# Mutations in a minibinder against a Verrucomicrobiota lipocalin-family protein

A phenylalanine at the end of a short, hydrophobic helix was the most distinctive residue of the site on the target, a lipocalin/cytosolic fatty-acid binding domain-containing protein from Verrucomicrobiota. A 65-residue minibinder surrounded this residue with its helices and extended its C-terminal tail toward the target's strands. All structures and changes in binding were computed, and none was measured in the laboratory.

Target sequence: MKSLPTVPKVDVPRYMGKWHEVARLPMFFQRGCVQSTAEYGLKPDGTVSVTNRCQKNGRPKQVRGTATVVDAKTNAVLEVRFNEWFSVFIPRAKKGNYFIVWLAPDYSAAAVGTPNRKCLWVLARQPALPVSTYRKIVEHCRKLGFPVEKLIVEQVQER

Starting binder sequence: DDLSEEEIAKGERYMREGKKAAKAFKKKAKRARRRGESVEELLEAFRAEYKEETEDLTEFASHMI

In silico complex, binder last:
Amino acid sequence: MKSLPTVPKVDVPRYMGKWHEVARLPMFFQRGCVQSTAEYGLKPDGTVSVTNRCQKNGRPKQVRGTATVVDAKTNAVLEVRFNEWFSVFIPRAKKGNYFIVWLAPDYSAAAVGTPNRKCLWVLARQPALPVSTYRKIVEHCRKLGFPVEKLIVEQVQER
Amino acid sequence: DDLSEEEIAKGERYMREGKKAAKAFKKKAKRARRRGESVEELLEAFRAEYKEETEDLTEFASHMI
């Protein structure tokens, strides 16, 4: 399994806040989720609060966790852990499990993946992402080995 | 979602059986703490017993809902 290159540097305070998921690879735990968001906040102890939300069968769902930066040279590799029953099964990921592989210069969009290329999320500050930017992200991720043809793309039709 | 029937069935098994196993482990860990025993050793044994679940859940750990 080849290492997963990331963006060379992330300004952590600037990365914080709310992100909308505009696309993802299929995964069971998000099955049926729409309008997914992730919200990150920098805590006084230097860790990051994580709140992931979606709508599933018309009901809001939420999980909370914590992320820590594990590569201080780039700030682009984090370990995320959630306050949920499944965390008992998951050992510490000392090399990280959250890799920022693409980030717009204005921090308007990002792509996050896992080293085994089985998980990929395309994130945007707005619920929708310009097609031209989406295509740049997808091509970048394809070159990294992600199965981008399987991406589930969410459309926002409301005004 | 473009998940196979096998992937869906596995996920449903994780939700039902995994929650029960995790709950049982938490009770065991609470008893071990009261006795001054190693919770870390219990965790290692638990994860070895549930090796498949541990490997699969670790892959999705950063973006669970």
């Amino acid at each position: 399994m080849k290492s997963l290159p990331t963006v060379p540097k992330v300004d952590v305070p600037r990365y914080m806040g709310k992100w909308h998921e505009v696309a993802r690879l299929p995964m069971f735990f998000q099955r049926g989720c729409v309008q997914s968001t992730a919200e990150y906040g920098l805590k006084p102890d230097g860790t990051v609060s994580v709140t992931n939300r979606c709508q599933k069968n018309g009901r809001p769902k939420q999980v909370r966790g914590t992320a820590t930066v594990v590569d201080a040279k780039t700030n682009a590799v984090l370990e995320v852990r959630f306050n949920e029953w499944f965390s008992v099964f998951i050992p510490r990921a000392k090399k990280g499990n959250y890799f920022i592989v693409w980030l717009a210069p204005d921090y308007s969009a990002a792509a996050v993946g896992t080293p085994n290329r089985k998980c990929l999320w395309v994130l945007a500050r707005q619920p929708a992402l310009p097609v031209s930017t989406y295509r740049k992200i997808v091509e970048h991720c394809r070159k990294l080995g992600f199965p981008v043809e399987k991406l589930i793309v969410e459309q926002v039709q409301e005004r | 979602d473009d998940l196979s029937e096998e992937e869906i069935a596995k996920g449903e098994r994780y939700m039902r059986e995994g929650k029960k196993a995790a709950k049982a482990f938490k009770k065991k860990a609470k008893r071990a703490r009261r006795r001054g025993e190693s919770v870390e050793e219990l965790l290692e044994a638990f994860r070895a017993e549930y090796k498949e679940e541990t490997e699969d859940l670790t892959e999705f750990a950063s973006h669970m809902i």

That phenylalanine was the target's Phe89. Each mutant was made from and compared with the parent sequence, meaning the best design up to that point.

## The binder's termini and helical face

The I65V mutant was predicted to bind worse than the parent sequence. The binder's terminal Ile65 had rested against target Asn52. Valine is a methylene shorter and may have filled that space less well, but the mutant could not be placed reliably on the target.

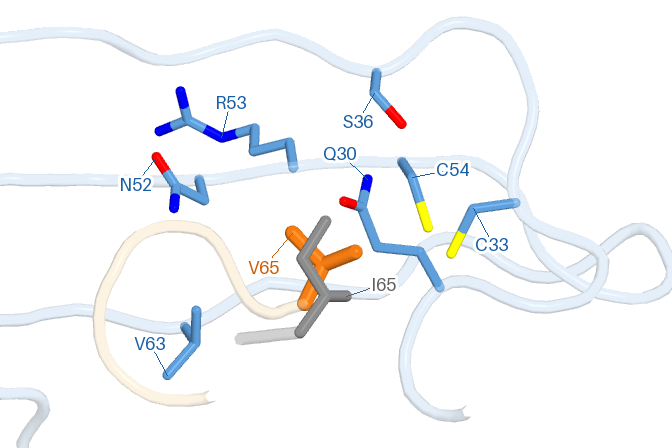
I65V near target Gln30, Asn52 and Cys54, with the old side chain in gray, the new one in orange and target residues in blue. Throughout, dashed lines are the polar contacts of just the one model drawn; the text follows the consensus of the predictions, so the two can differ.

Against the target, F25A+A61I performed worse than the parent sequence in the model. Binder Phe25 in helix 1 had covered target Val88, and Ala61 in the tail had touched Ile90. Lost surface at one site or crowding at the other could have been responsible; the binding mode was too uncertain to tell.

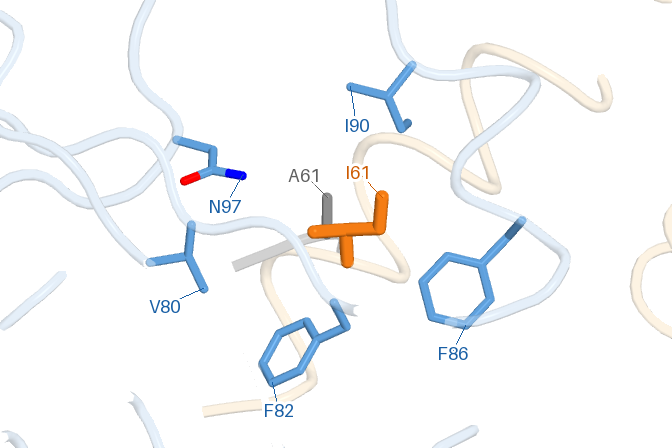
A61I beside target Phe82, Phe86 and Ile90.

L3V brought a large predicted loss in affinity. Leu3, in the binder's N-terminal loop, had nestled among target Pro26, Met27, Phe28 and Arg31. No dependable complex emerged with valine, which suggested that this patch needed the longer reach of leucine.

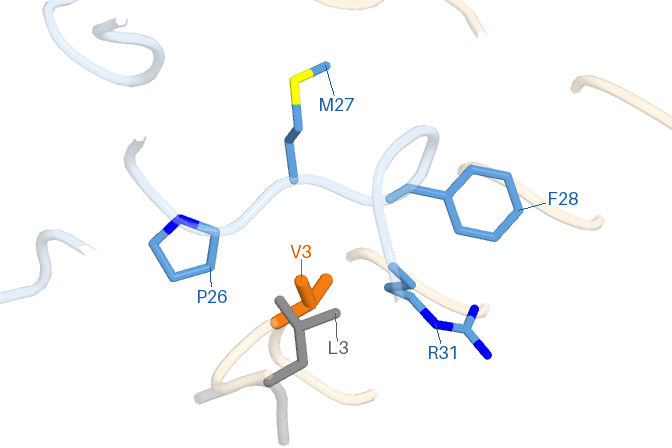
L3V beside target Pro26, Met27, Phe28 and Arg31.

With F46W, the binder likely ranked below the parent sequence. Phe46 in binder helix 2 had lain against target Val88 and Phe89. The mutant's placement was uncertain, and the indole may have been too bulky for this space.

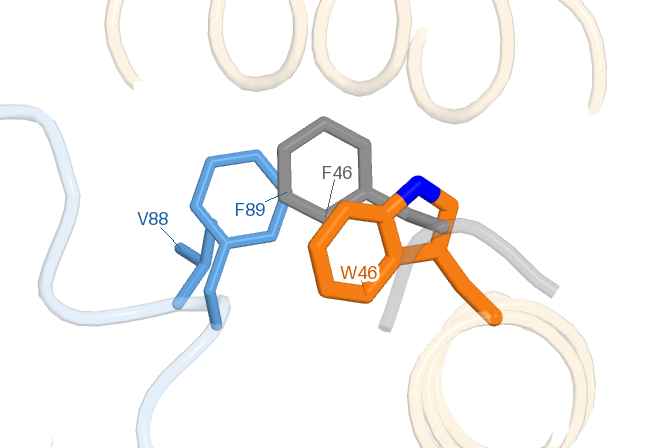
F46W beside target Val88 and Phe89.

With I65Y in place, the target was predicted to be engaged less well. Replacing the isoleucine next to target Asn52 again left no reliable model. Since both a smaller and a larger residue lost ground, the site appeared selective for shape.

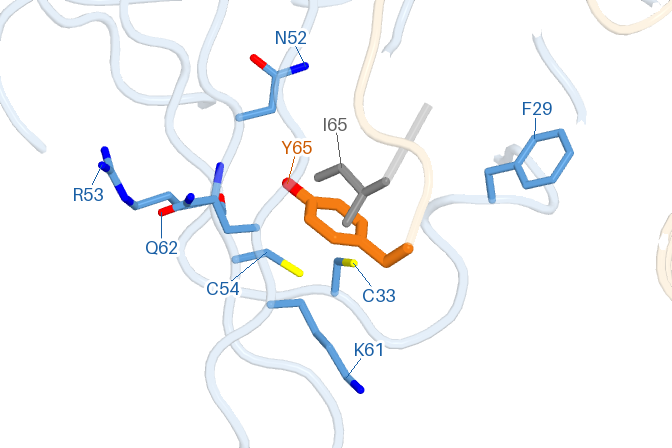
I65Y near target Phe29, Asn52, Cys54 and Lys61.

K19T was likely detrimental to binding. Lys19 in binder helix 1 had lain along target Trp85. Lysine's long aliphatic stem can cover an indole as threonine cannot, although the mutant's position was too doubtful to confirm this. The starting design remained the parent sequence.

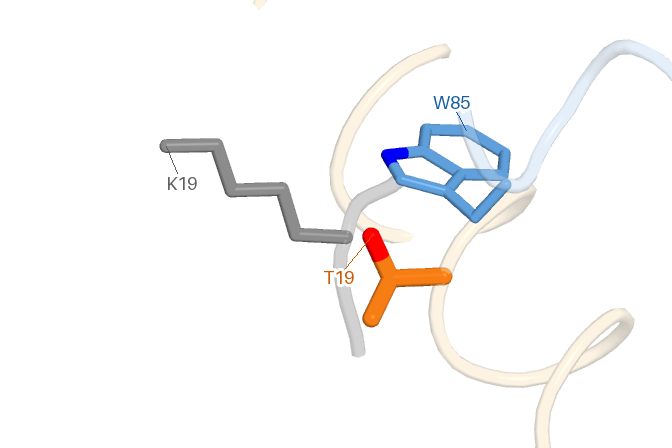
K19T beside target Trp85.

## The Phe89 patch and its surroundings

The E53M mutant was predicted to bind far better and became the parent sequence. Both glutamate and methionine at this position in binder helix 3 contacted target Phe89, so the gain plausibly came from replacing a carboxylate with a flexible, nonpolar group beside the ring. Elsewhere, binder Ile65 reached target Gln30, while Leu3 left Met27.

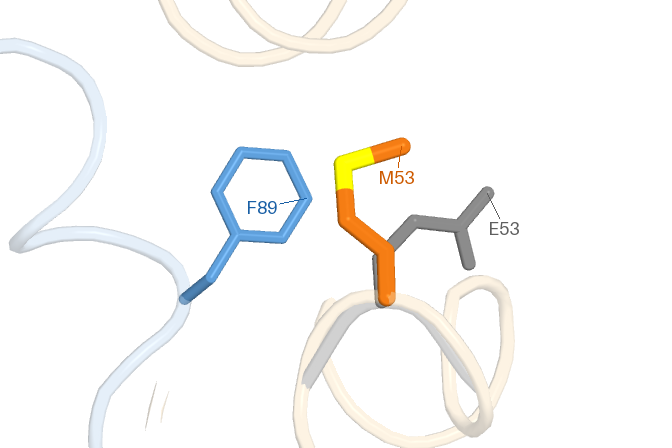
E53M beside target Phe89.

F60L performed worse against the target in the model. Phe60, at the end of binder helix 3, had spanned target Met27 and Cys119. Leucine kept Met27 but traded Cys119 for Phe29, suggesting that the broader ring fitted better.

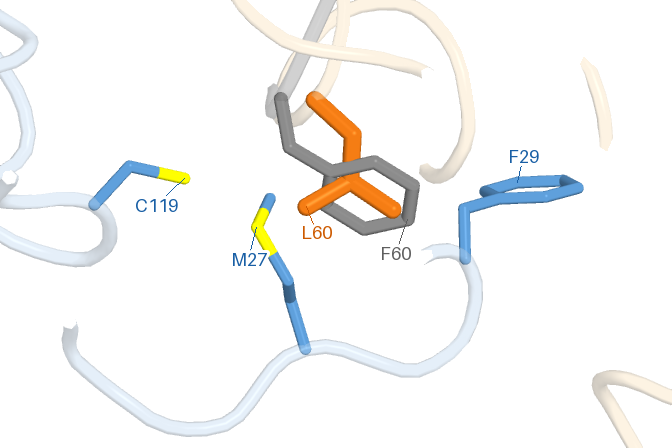
F60L among target Met27, Phe29 and Cys119.

F46L gave a predicted gain in affinity and was carried forward alongside E53M. Leucine retained the contacts with target Val88 and Phe89, perhaps fitting more easily than an aromatic ring. Binder Asp1 gained a salt bridge to target Arg24, while Met15 and Ala22 lost contact with Trp85 and Val88, respectively.

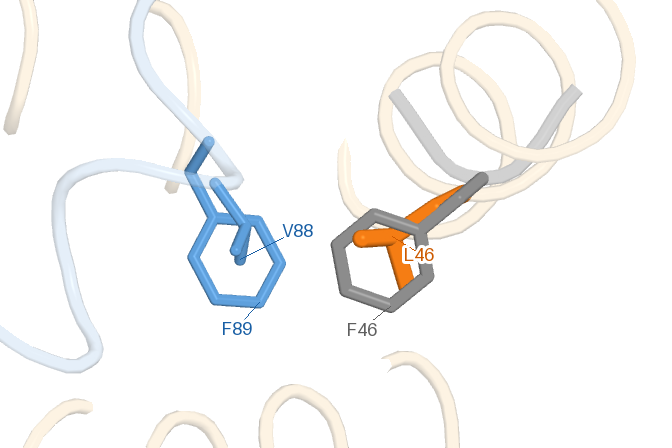
F46L beside target Val88 and Phe89.

With R47F+Y50H, the binder likely ranked below the parent sequence. Arg47 in binder helix 2 had hydrogen-bonded to the backbone of target Val88 and Ile90. Phenylalanine still touched Phe89 and Pro91 but lost those bonds, while histidine at loop position 50 kept tyrosine's contact with Phe89. The lost bonds were a plausible cause, though the mutations were not separated.

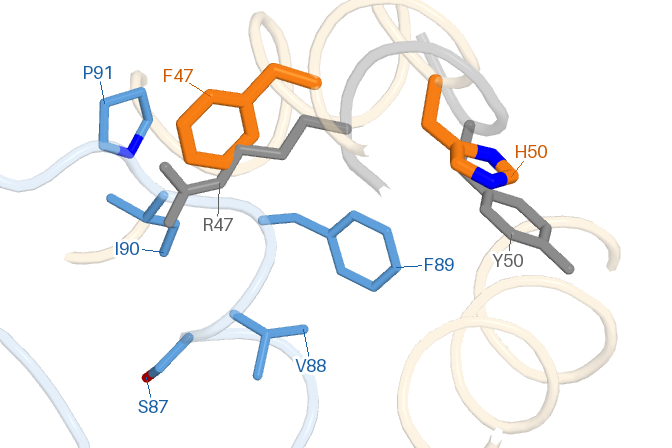
R47F+Y50H beside target Val88, Phe89, Ile90 and Pro91.

## The tail and the flanks of the site

With S62A in place, modelled engagement of the target was poorer. Ser62 in the binder's tail had contacted target Val80, Asn97 and Tyr98 and hydrogen-bonded to the Asn97 backbone. Alanine gained Trp121 but lost Val80 and the bond, pointing to a role for the hydroxyl. Binder His63 also lost its hydrogen bond to the target's Val112 backbone.

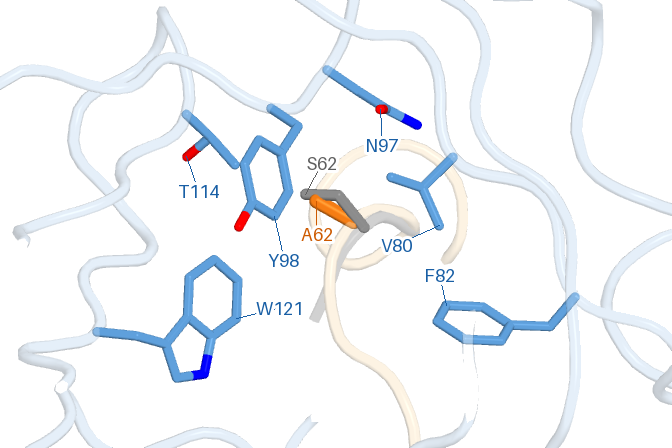
S62A near target Val80, Asn97, Tyr98 and Trp121.

R47W was likely detrimental to binding. Tryptophan kept the hydrogen bond to target Val88 and the packing against Phe89 and Pro91, but lost the bond to Ile90. Both aromatic replacements had removed a like-charge pairing with target Arg81, so arginine's backbone bonds apparently outweighed that repulsion. The binder's His63 bond was lost here too, despite its distance along the chain.

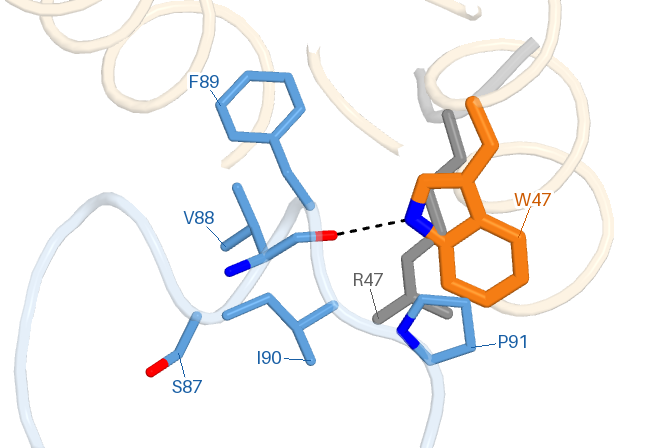
R47W beside target Val88, Phe89, Ile90 and Pro91.

The E12M+M53D mutant was predicted to bind far worse. Methionine at position 12 in binder helix 1 touched target Phe28, as glutamate had, whereas Asp53 made no lasting target contact. Binder Phe60 and Ala61 also lost their earlier partners. A short carboxylate seemed ill suited to covering Phe89, consistent with E53M, although E12M may have contributed.

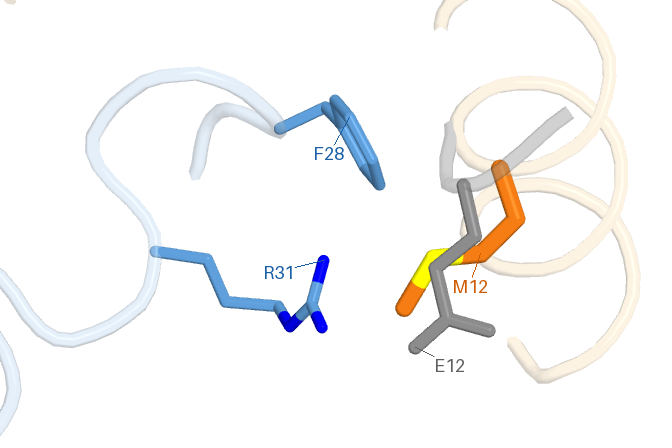
E12M beside target Phe28 and Arg31.

I8E+I65V performed worse against the target in the model. Glu8 in binder helix 1 kept isoleucine's contact with target Arg31 and added a salt bridge. Val65 stayed against Gln30, Asn52, Arg53 and Cys54 but lost a backbone hydrogen bond to Lys61. I65V had already been unfavorable alone, so the value of the new salt bridge remained unknown.

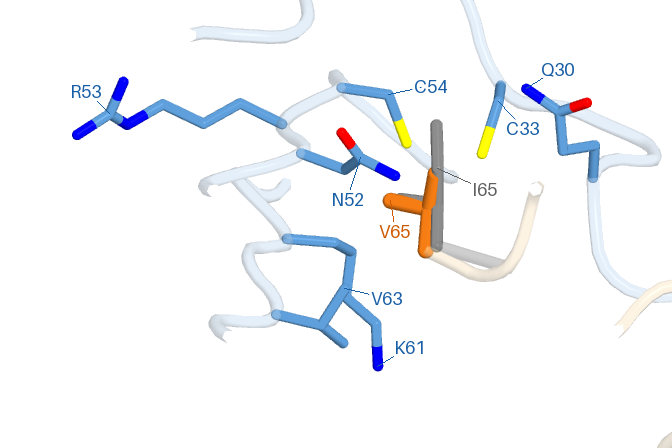
I65V among target Gln30, Asn52, Arg53, Cys54 and Lys61.

## The helical face and the outer loops

L46Y brought a large predicted loss in affinity. Where leucine had contacted target Val88 and Phe89, tyrosine only grazed Phe89, and binder Arg47 lost contact with that ring. Together with the earlier mutants at position 46, this suggested a tight, nonpolar space best suited to a compact side chain.

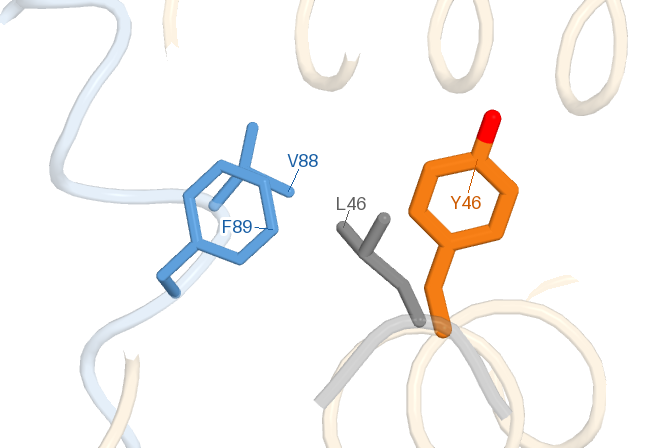
L46Y beside target Val88 and Phe89.

With G18S, the binder likely ranked far below the parent sequence. Gly18 in binder helix 1 had hardly met target Trp85 and Phe89, whereas serine pressed against both. The added contact may have been crowding, or may have buried a hydroxyl without a partner; glycine probably left room for the rings.

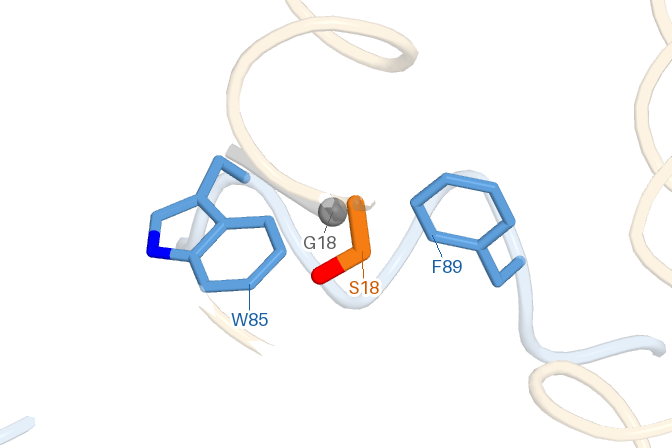
G18S beside target Trp85 and Phe89.

With D1E+E59R in place, the target was predicted to be engaged less well. At the binder's N terminus, glutamate kept the salt bridge to target Arg24 and gained Ile152, but lost a hydrogen bond to the Gly32 backbone. In helix 3, Arg59 replaced a salt bridge to target Lys118 with a close pairing of like charges. Either change could have been costly.

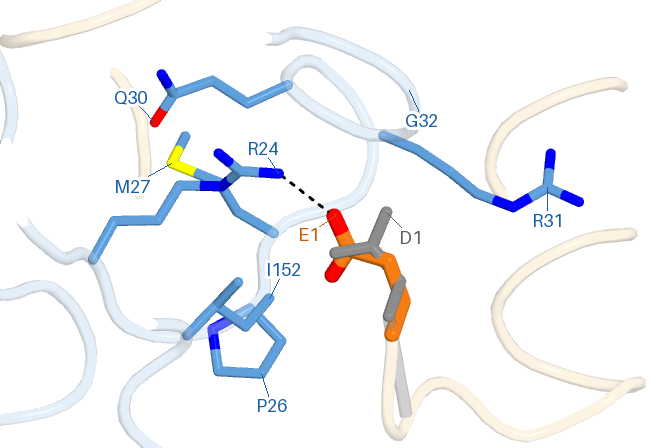
D1E near target Arg24, Arg31, Gly32 and Ile152.

A21P+M64W was likely detrimental to binding. Binder position 21 skimmed target Phe89 before and after, and Trp64 kept methionine's contacts with Phe29, Phe82 and Phe86 and its backbone bond to Asn52. These contacts did not explain the result. Proline may have strained helix 1, or tryptophan may have crowded the tail, where His63 again lost contacts.

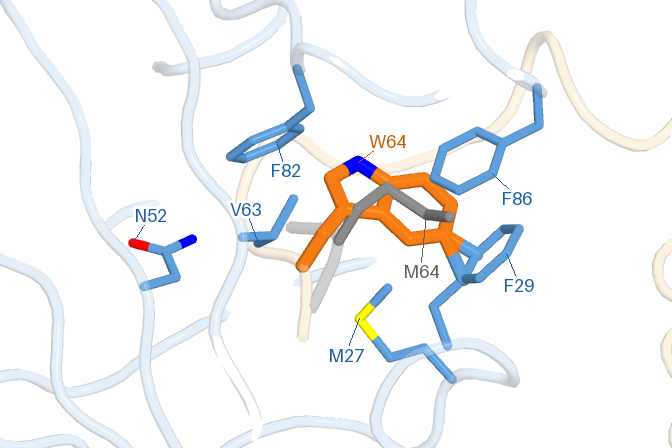
M64W among target Phe29, Asn52, Phe82 and Phe86.

The T54S+E59K mutant was predicted to bind better, and both mutations were retained. In binder helix 3, Thr54 had only brushed target Phe89 and Pro91, whereas serine lay against Phe89 and hydrogen-bonded to its backbone. Lys59 gave up the salt bridge to Lys118 and made only glancing contact with Thr114, Asn116 and Cys119. That bridge was thus dispensable here, but neither mutation could be credited alone.

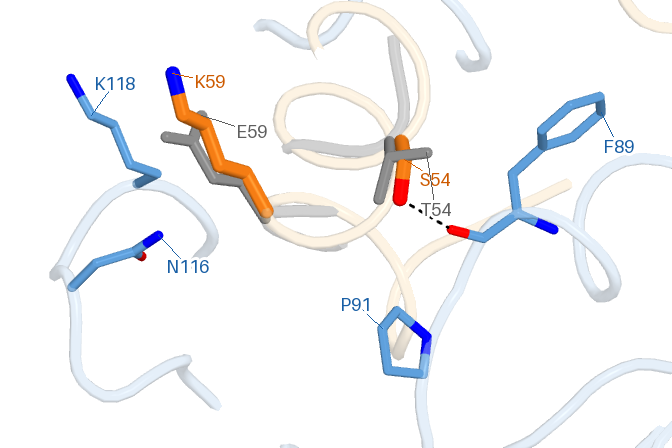
T54S+E59K near target Phe89, Pro91, Asn116 and Lys118.

## The interface as a whole

The best design carried F46L+E53M+T54S+E59K. It was predicted to bind far better than the starting design, with a confidently modelled interface.

Final binder sequence: DDLSEEEIAKGERYMREGKKAAKAFKKKAKRARRRGESVEELLEALRAEYKEMSEDLTKFASHMI

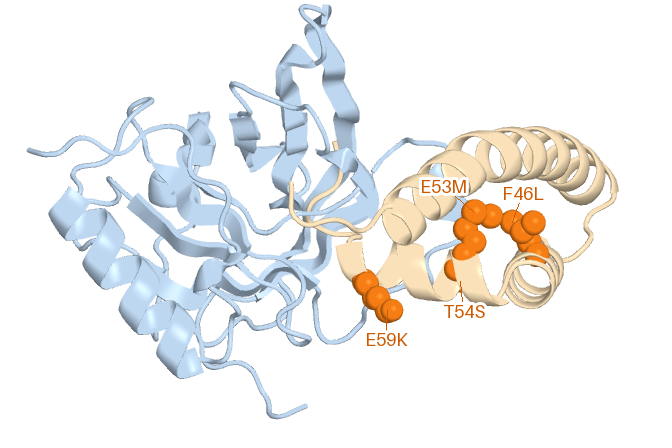
The final complex, with the target in pale blue, the binder in pale orange and side chains that differ from the start as orange spheres.

The predictions favored a close, largely nonpolar enclosure of target Trp85, Val88 and Phe89. On the binder, this meant compact leucine at 46, methionine at 53, glycine at 18 to leave room, and a long lysine at 19. Arg47 supplied hydrogen bonds to the target's backbone, as did Ser54, whose benefit was seen only together with Lys59.

Away from that patch, the models favored binder Leu3 against the target's Pro26 to Arg31 segment and Phe60 across Met27 and Cys119. The tail was best served by a hydroxyl at 62 and isoleucine at 65, with His63 bonded to the target's Val112 backbone and Met64 set among its phenylalanines.

The predictions disfavored aromatic residues at binder positions 46 and 47, carboxylates at 53, and shorter side chains at 3, 19, 60 and 65. Added contacts alone were a poor guide: the target appeared to reward side chains that fitted around its exposed rings while preserving hydrogen bonds to its backbone.